The target is a bifunctional 2-dehydro-3-deoxygluconokinase/2-dehydro-3-deoxygalactonokinase from Halobacteriales: MADLLAVGATALELTPPDDERLETATELSVSVTGPASNAAIAASRLGTASAWLSKLSDDALGRRVAGELRRHGVEPAVCWDEGRQGLSFVERATTPRDDGRIDDRAGAAVASLMPDDLPALDLQGAETLFTSGATLALSDTLAGTVEELFAAFDGRTALALSRSRTLDSSVARIESMLSTTNVLLASEAGAAALGEDGTPPEAAHALAAAHDLDTVVLADSGGDALVWHERTVHEHDPPDTETVDERGAFDALCGGFLGRRIAGDSVNEALAAGVACRALARTVPGPVPLVTPEEVDDTIAMMDGERSGRR

The starting design is a 66-residue minibinder: MKLVKTVQKNGPLNIYVLGGKILFFEFADDVIKVYDLDDEDNREDAREILADYDVDLDDFIDEYIN

Predicted starting complex, target first:
Amino acid sequence: MADLLAVGATALELTPPDDERLETATELSVSVTGPASNAAIAASRLGTASAWLSKLSDDALGRRVAGELRRHGVEPAVCWDEGRQGLSFVERATTPRDDGRIDDRAGAAVASLMPDDLPALDLQGAETLFTSGATLALSDTLAGTVEELFAAFDGRTALALSRSRTLDSSVARIESMLSTTNVLLASEAGAAALGEDGTPPEAAHALAAAHDLDTVVLADSGGDALVWHERTVHEHDPPDTETVDERGAFDALCGGFLGRRIAGDSVNEALAAGVACRALARTVPGPVPLVTPEEVDDTIAMMDGERSGRR
Amino acid sequence: MKLVKTVQKNGPLNIYVLGGKILFFEFADDVIKVYDLDDEDNREDAREILADYDVDLDDFIDEYIN
């Protein structure tokens, strides 16, 4: 029985060696990534029973996706289809170059996911149902399925919004989803897309008020984050962090926060865990949040020591 | 938002005003509480907090908001 249900899509992310370019590389590293699956992995690695709801190609590539989720303790609650597995080709940013990305996701099996396709799961037994803005942007059919799941779910519904090429074109769909959303987790870009560009406490309050949200988590690009809950704002700064790879870091924050909320932590404690997860995810190449409970707890303690020393 | 007053008792309370009607109270432990003056329950909660710091809400509104 899963406590966290994360609905979304994955891409097989293909990356050249660090010193090479997509144009000339002869070998590419493959990883499995998606905002919902990455968050589920983070939560699972912290002890939360997690399932990933999706539709996969019935071939070696879809099996690779399911296998990767199982490796990290996430149950793939998927249906299998003739569609293809989406791909994403990525060159990591190296100043002065920005990230390069070529998405090849047309015809992806997940784009046709209907509510009746999902395996028999006890949706009403789970604590939290989670998705991302990127999931809502992938196709009208998938967005409609997620909307239906959110509307029918009796527990806590959570939506994450981060920077993506489809964010601005998806705003109307995202805003309609907020009427059935309890928890919003947003990057600066996500908050800005919803029209909020004041200070983080101002933006969190405005989002909560405008959409009747129970909880708003905002995270900036530097790793600072806050949570608004019950008209109270708590803030956490990240530990001193040597960033290797930013990919998946926001997803790690989401999974750490949601997992610790499910475990019974206060919003303040859950935010500290989310910030710690984000910082730890940044220290490892690749988008998968490779964290452990001991590392998270040690990092939280480090954050507390830095906080006390400043005062 | 704009910091308009700091008051002191068992630690500082920083008072911010947004749009002439929303108060953000920043406490010494970095907790921020938010009160909408147009909401009757919020207004009373803010009044009680300010009273603990020897500040009258109506006087505060007259001085810093109106």

The site on the target combines a helix carrying P201, E202 and H205 with a strand running from T232 to E235. The loop residue R231 leads into that strand, and W228 and R307 lie nearby. The binder lays its fourth strand alongside, making backbone hydrogen bonds to target R231 and V233. All structures and binding effects here are computed rather than measured, so they may be mistaken.

## L18S

Binder L18, on the second strand, rests against target E202. What happens when it becomes serine? The mutation is predicted to improve binding greatly, and this mutant becomes the running best.

S18 still touches E202 and now hydrogen bonds to it. A small hydroxyl probably suits the carboxylate better than a greasy leucine does. Elsewhere, binder V34 gains contact with target R231, while binder I32 loses contact with target P201.

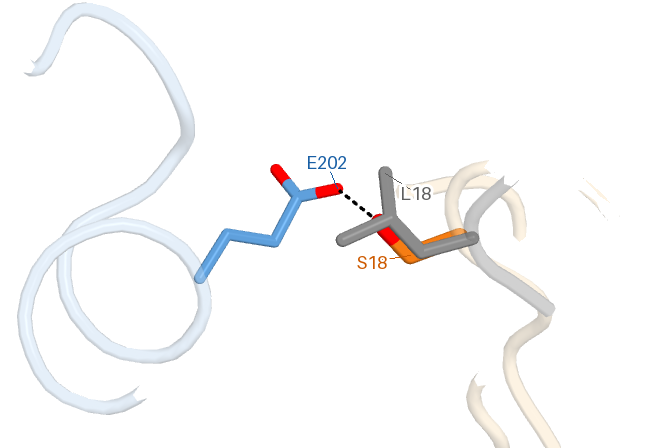
L18S is shown beside target E202, with the old side chain in gray, the new one in orange and the target in blue. In every panel, a dashed line is a polar contact in that particular model; the text follows the consensus of the predictions, so the two can differ.

## Y35I

Does it matter if binder Y35, a fourth-strand residue that only grazes target R231, turns into isoleucine? The swap is predicted to be harmless but no real help, so Y35 stays.

Isoleucine brushes R231 just as lightly, which suggests that neither side chain contributes much to the interface.

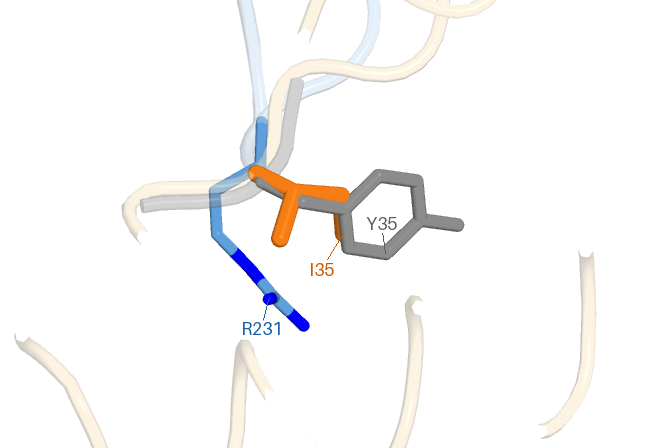
Y35I is shown with target R231.

## V34L

Binder V34 sits against target H205 and R231, and its backbone pairs with that of R231. How does leucine, one carbon larger, fare here? It is predicted to destabilize the complex severely, and valine is kept.

L34 retains the backbone bonding and the H205 contact but no longer nestles against R231, and binder I32 loses its packing with target V233. The likely explanation is that compact, beta-branched valine both favors a strand and fits this space more closely.

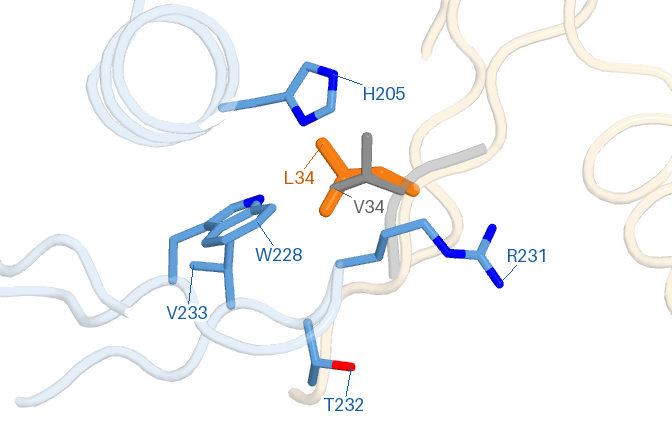
V34L is shown among target H205, W228, R231, T232 and V233.

## D36L

Farther along the fourth strand, binder D36 makes only glancing contact with target R231. What does leucine do in its place? The mutation is predicted to be very harmful and is dropped.

L36 skims target H205 instead. Such faint contacts do not explain so large an effect, though losing a negative charge near an arginine may contribute.

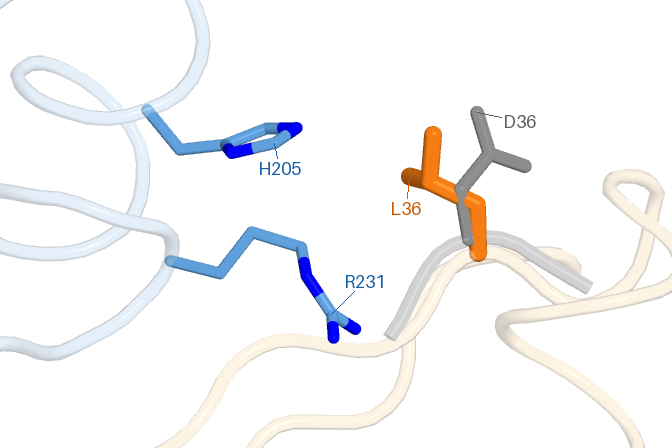
D36L is shown with target H205 and R231.

## D30W

In the running best, binder D30 forms a salt bridge from the fourth strand to target R311. What if tryptophan replaces it? Binding is predicted to be essentially unchanged, and the running best keeps D30.

The bridge disappears, W30 lightly touches target V233, E235, R307 and S308, and binder K33 gains a hydrogen bond to target T232. Either the bridge is worth little or the new contacts may offset its loss.

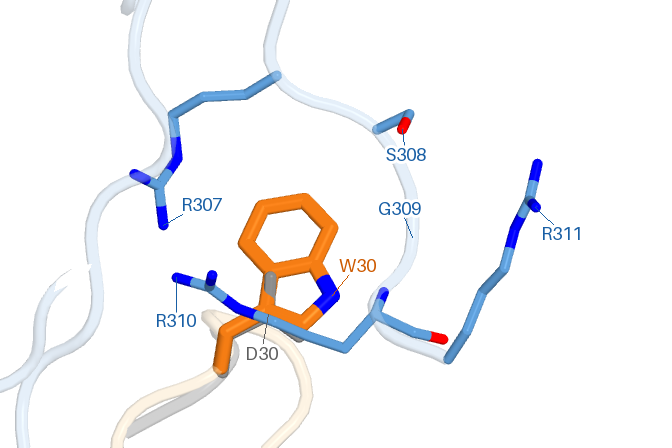
D30W is shown beside the target stretch from R307 to R311.

## V34W

How does tryptophan behave at binder position 34, where valine meets target H205 and R231? This mutant is predicted to impair binding sharply and is set aside.

It cannot be placed reliably on the target, so there are no new contacts to read. Plausibly, the double ring is too bulky to let the two strands pair.

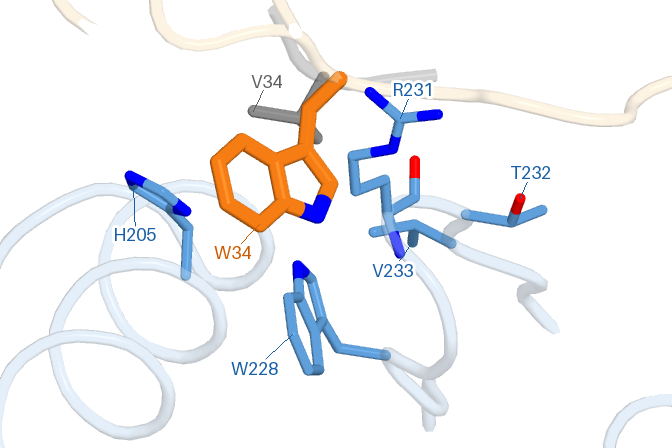
V34W is shown with target H205, W228 and R231 to V233.

## K33L

Binder K33, also on the fourth strand, lies just within reach of target R231 and T232. What comes of trading it for leucine? The trade is predicted to be harmful, and lysine remains.

L33 settles against T232, but the salt bridge from binder D30 to target R311 is lost. That bridge also vanishes in D30W at no evident cost, so the loss of lysine's charge or flexible reach may matter more.

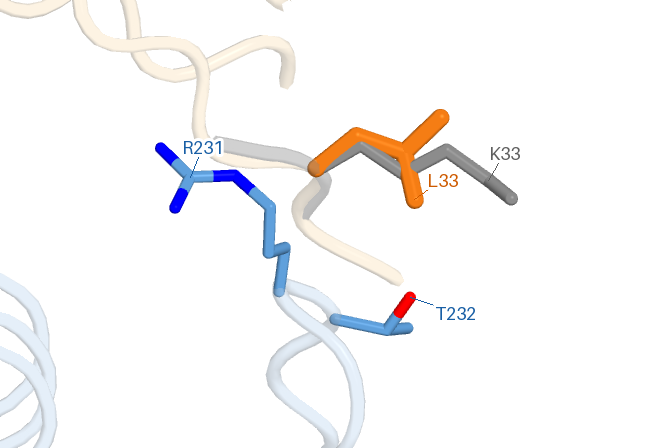
K33L is shown next to target R231 and T232.

## F24I

From the third strand, binder F24 leans on P201 and E202 of the target helix. What is the effect of isoleucine, another hydrophobic residue? It is predicted to destabilize the complex greatly, so F24 is retained.

No dependable bound arrangement emerges. Aromatic rings often stack well against proline, and isoleucine probably lacks the reach and flat face to cover this patch.

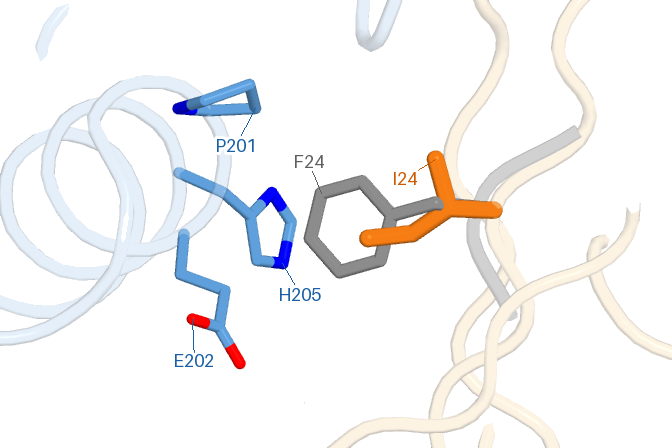
F24I is overlaid on the running best's pose, with target P201, E202 and H205.

## K33D

What if binder K33, with its light touch on target R231 and T232, has its charge reversed by a mutation to aspartate? The reversal is predicted to impair binding heavily, more than leucine does, and is not carried forward.

D33 does form a hydrogen bond to T232. With both replacements gaining a local contact yet faring worse, the position seems to prefer a long, positive side chain, for reasons the contacts do not reveal.

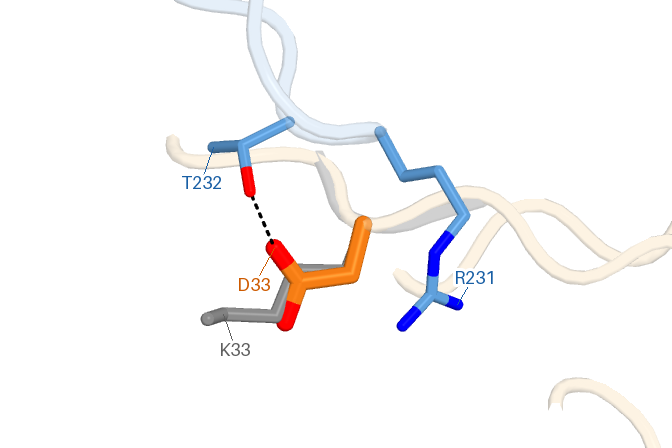
K33D is shown with target R231 and T232.

## F24R

Binder F24 presents its ring to target P201 and E202. How does arginine compare? This mutation is predicted to be highly harmful, leaving the running best as it is.

The mutant's position on the target is uncertain. Arginine has length but, like isoleucine, no aromatic ring, which supports the idea that the ring is what suits this surface.

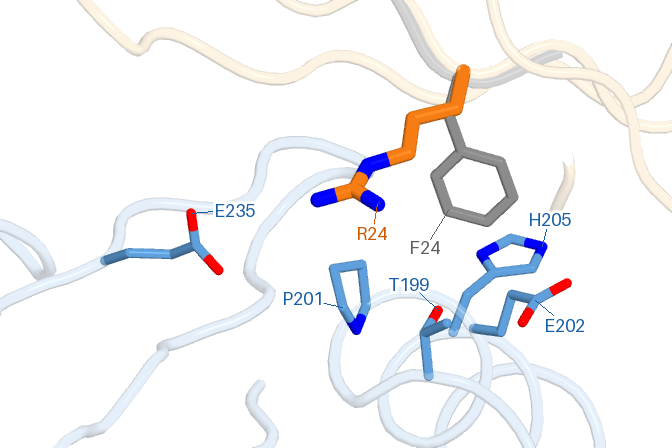
F24R is overlaid on the running best's pose, with target T199, P201, E202, H205 and E235.

## V34D

Aspartate is close to valine in size. What does it do in place of binder V34, against target H205 and R231? It is predicted to destabilize the complex strongly, and V34 stays.

The contacts look attractive: D34 keeps the packing and strand pairing and adds hydrogen bonds to target H205 and W228. Binder F24 also gains contact with target H205, and binder K33 with target T232. The cost of partly burying a charge, along with aspartate's low preference for strands, probably outweighs these gains.

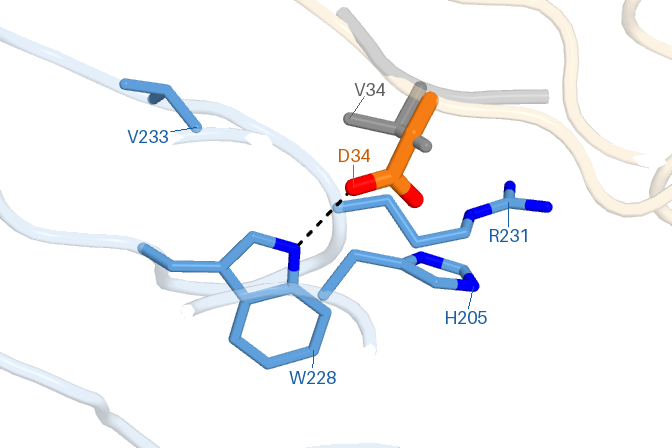
V34D is shown among target H205, W228, R231 and V233.

## V34Y

And what if tyrosine takes over from binder V34 beside target H205 and R231? The mutation is predicted to impair binding by a wide margin and is discarded.

As with tryptophan, no trustworthy docked structure results. Taken together, the mutants at this position point to a tight space suited to a small, nonpolar, beta-branched residue.

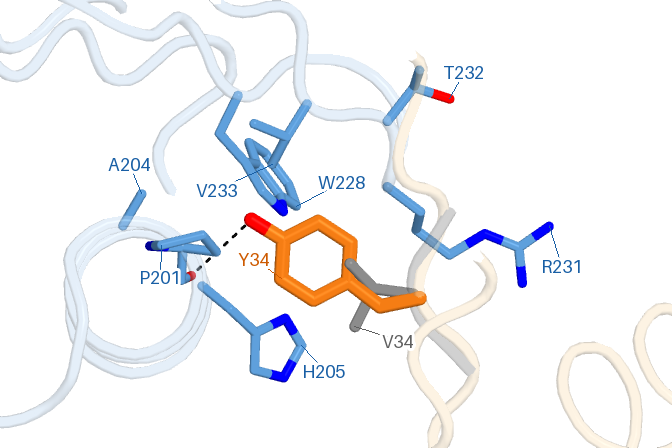
V34Y is shown with target P201, A204, H205, W228 and R231 to V233.

## E26R

Binder E26, on the third strand, has no lasting contact with the target. What follows when it becomes arginine? The mutation is predicted to stabilize the complex, and it joins L18S in the running best.

R26 forms a salt bridge with target E235, likely because a long, positive side chain can reach an acid that glutamate would repel. Binder K33 also gains a hydrogen bond to target T232, while binder D30 loses its bridge to target R311.

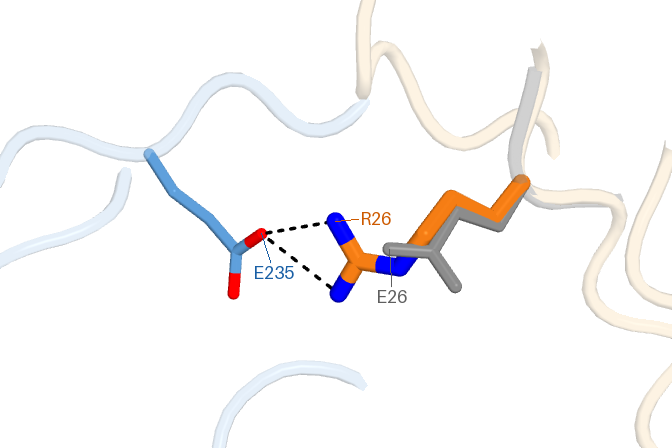
E26R is shown with target E235.

## I32T

Binder I32 now lies against target P201 and V233 and pairs its backbone with V233. How does threonine, also beta-branched, do here? It is predicted to be very harmful, so isoleucine is kept.

The mutant has no well-defined placement on the target. Since threonine is comfortable in strands, the likelier problem is that a smaller, polar side chain covers this hydrophobic patch poorly.

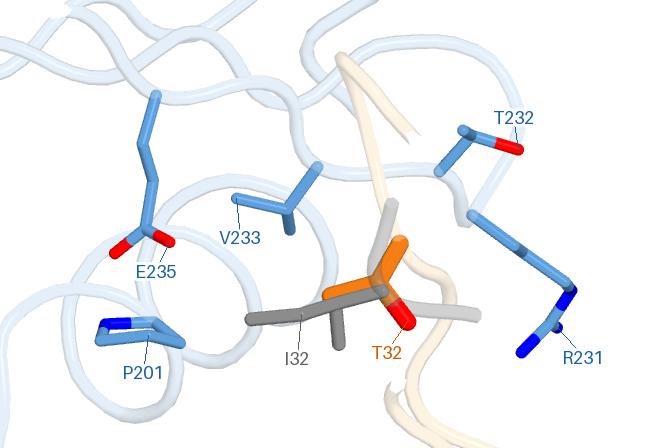
I32T is overlaid on the running best's pose, with target P201, R231, T232, V233 and E235.

## What this target wants

The best design overall carries L18S and E26R, and is predicted to bind far better than the start, with a confidently modelled interface: MKLVKTVQKNGPLNIYVSGGKILFFRFADDVIKVYDLDDEDNREDAREILADYDVDLDDFIDEYIN

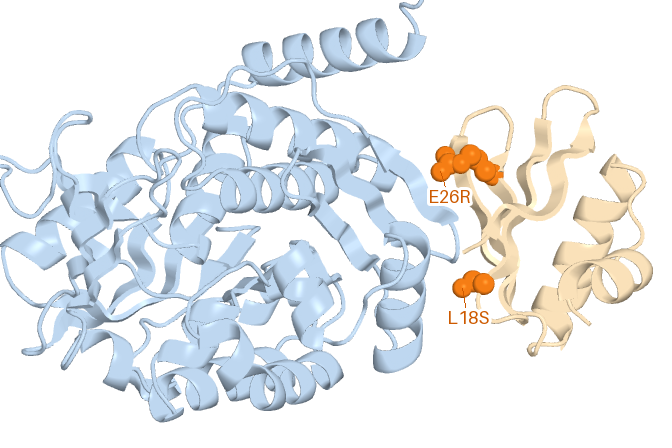
The final complex is shown with the target in pale blue, the binder in pale orange and the side chains that differ from the start as orange spheres.

The predictions favor a binder strand paired with the backbone of target R231 and V233, supported by closely fitting nonpolar side chains. On the binder, that means isoleucine at 32 against target P201 and V233, valine at 34 against target H205, and phenylalanine at 24 over target P201 and E202.

Around this core, they favor polar partners for the target's acids: binder S18 for E202 and binder R26 for E235. Binder K33 and D36 are also worth keeping, while positions 30 and 35 each tolerate the replacement tried. Binder M1 and I22 touch the target helix, V31 meets target H234, and N42 hydrogen bonds to target R231, but their importance is untested.

The changes predicted to impair binding are extra bulk or negative charge at binder position 34, loss of the ring at 24, a smaller polar residue at 32, and removal of the existing charges at 33 and 36. Added hydrogen bonds alone are a poor guide, since V34D and K33D both gain them and are still predicted to be very harmful.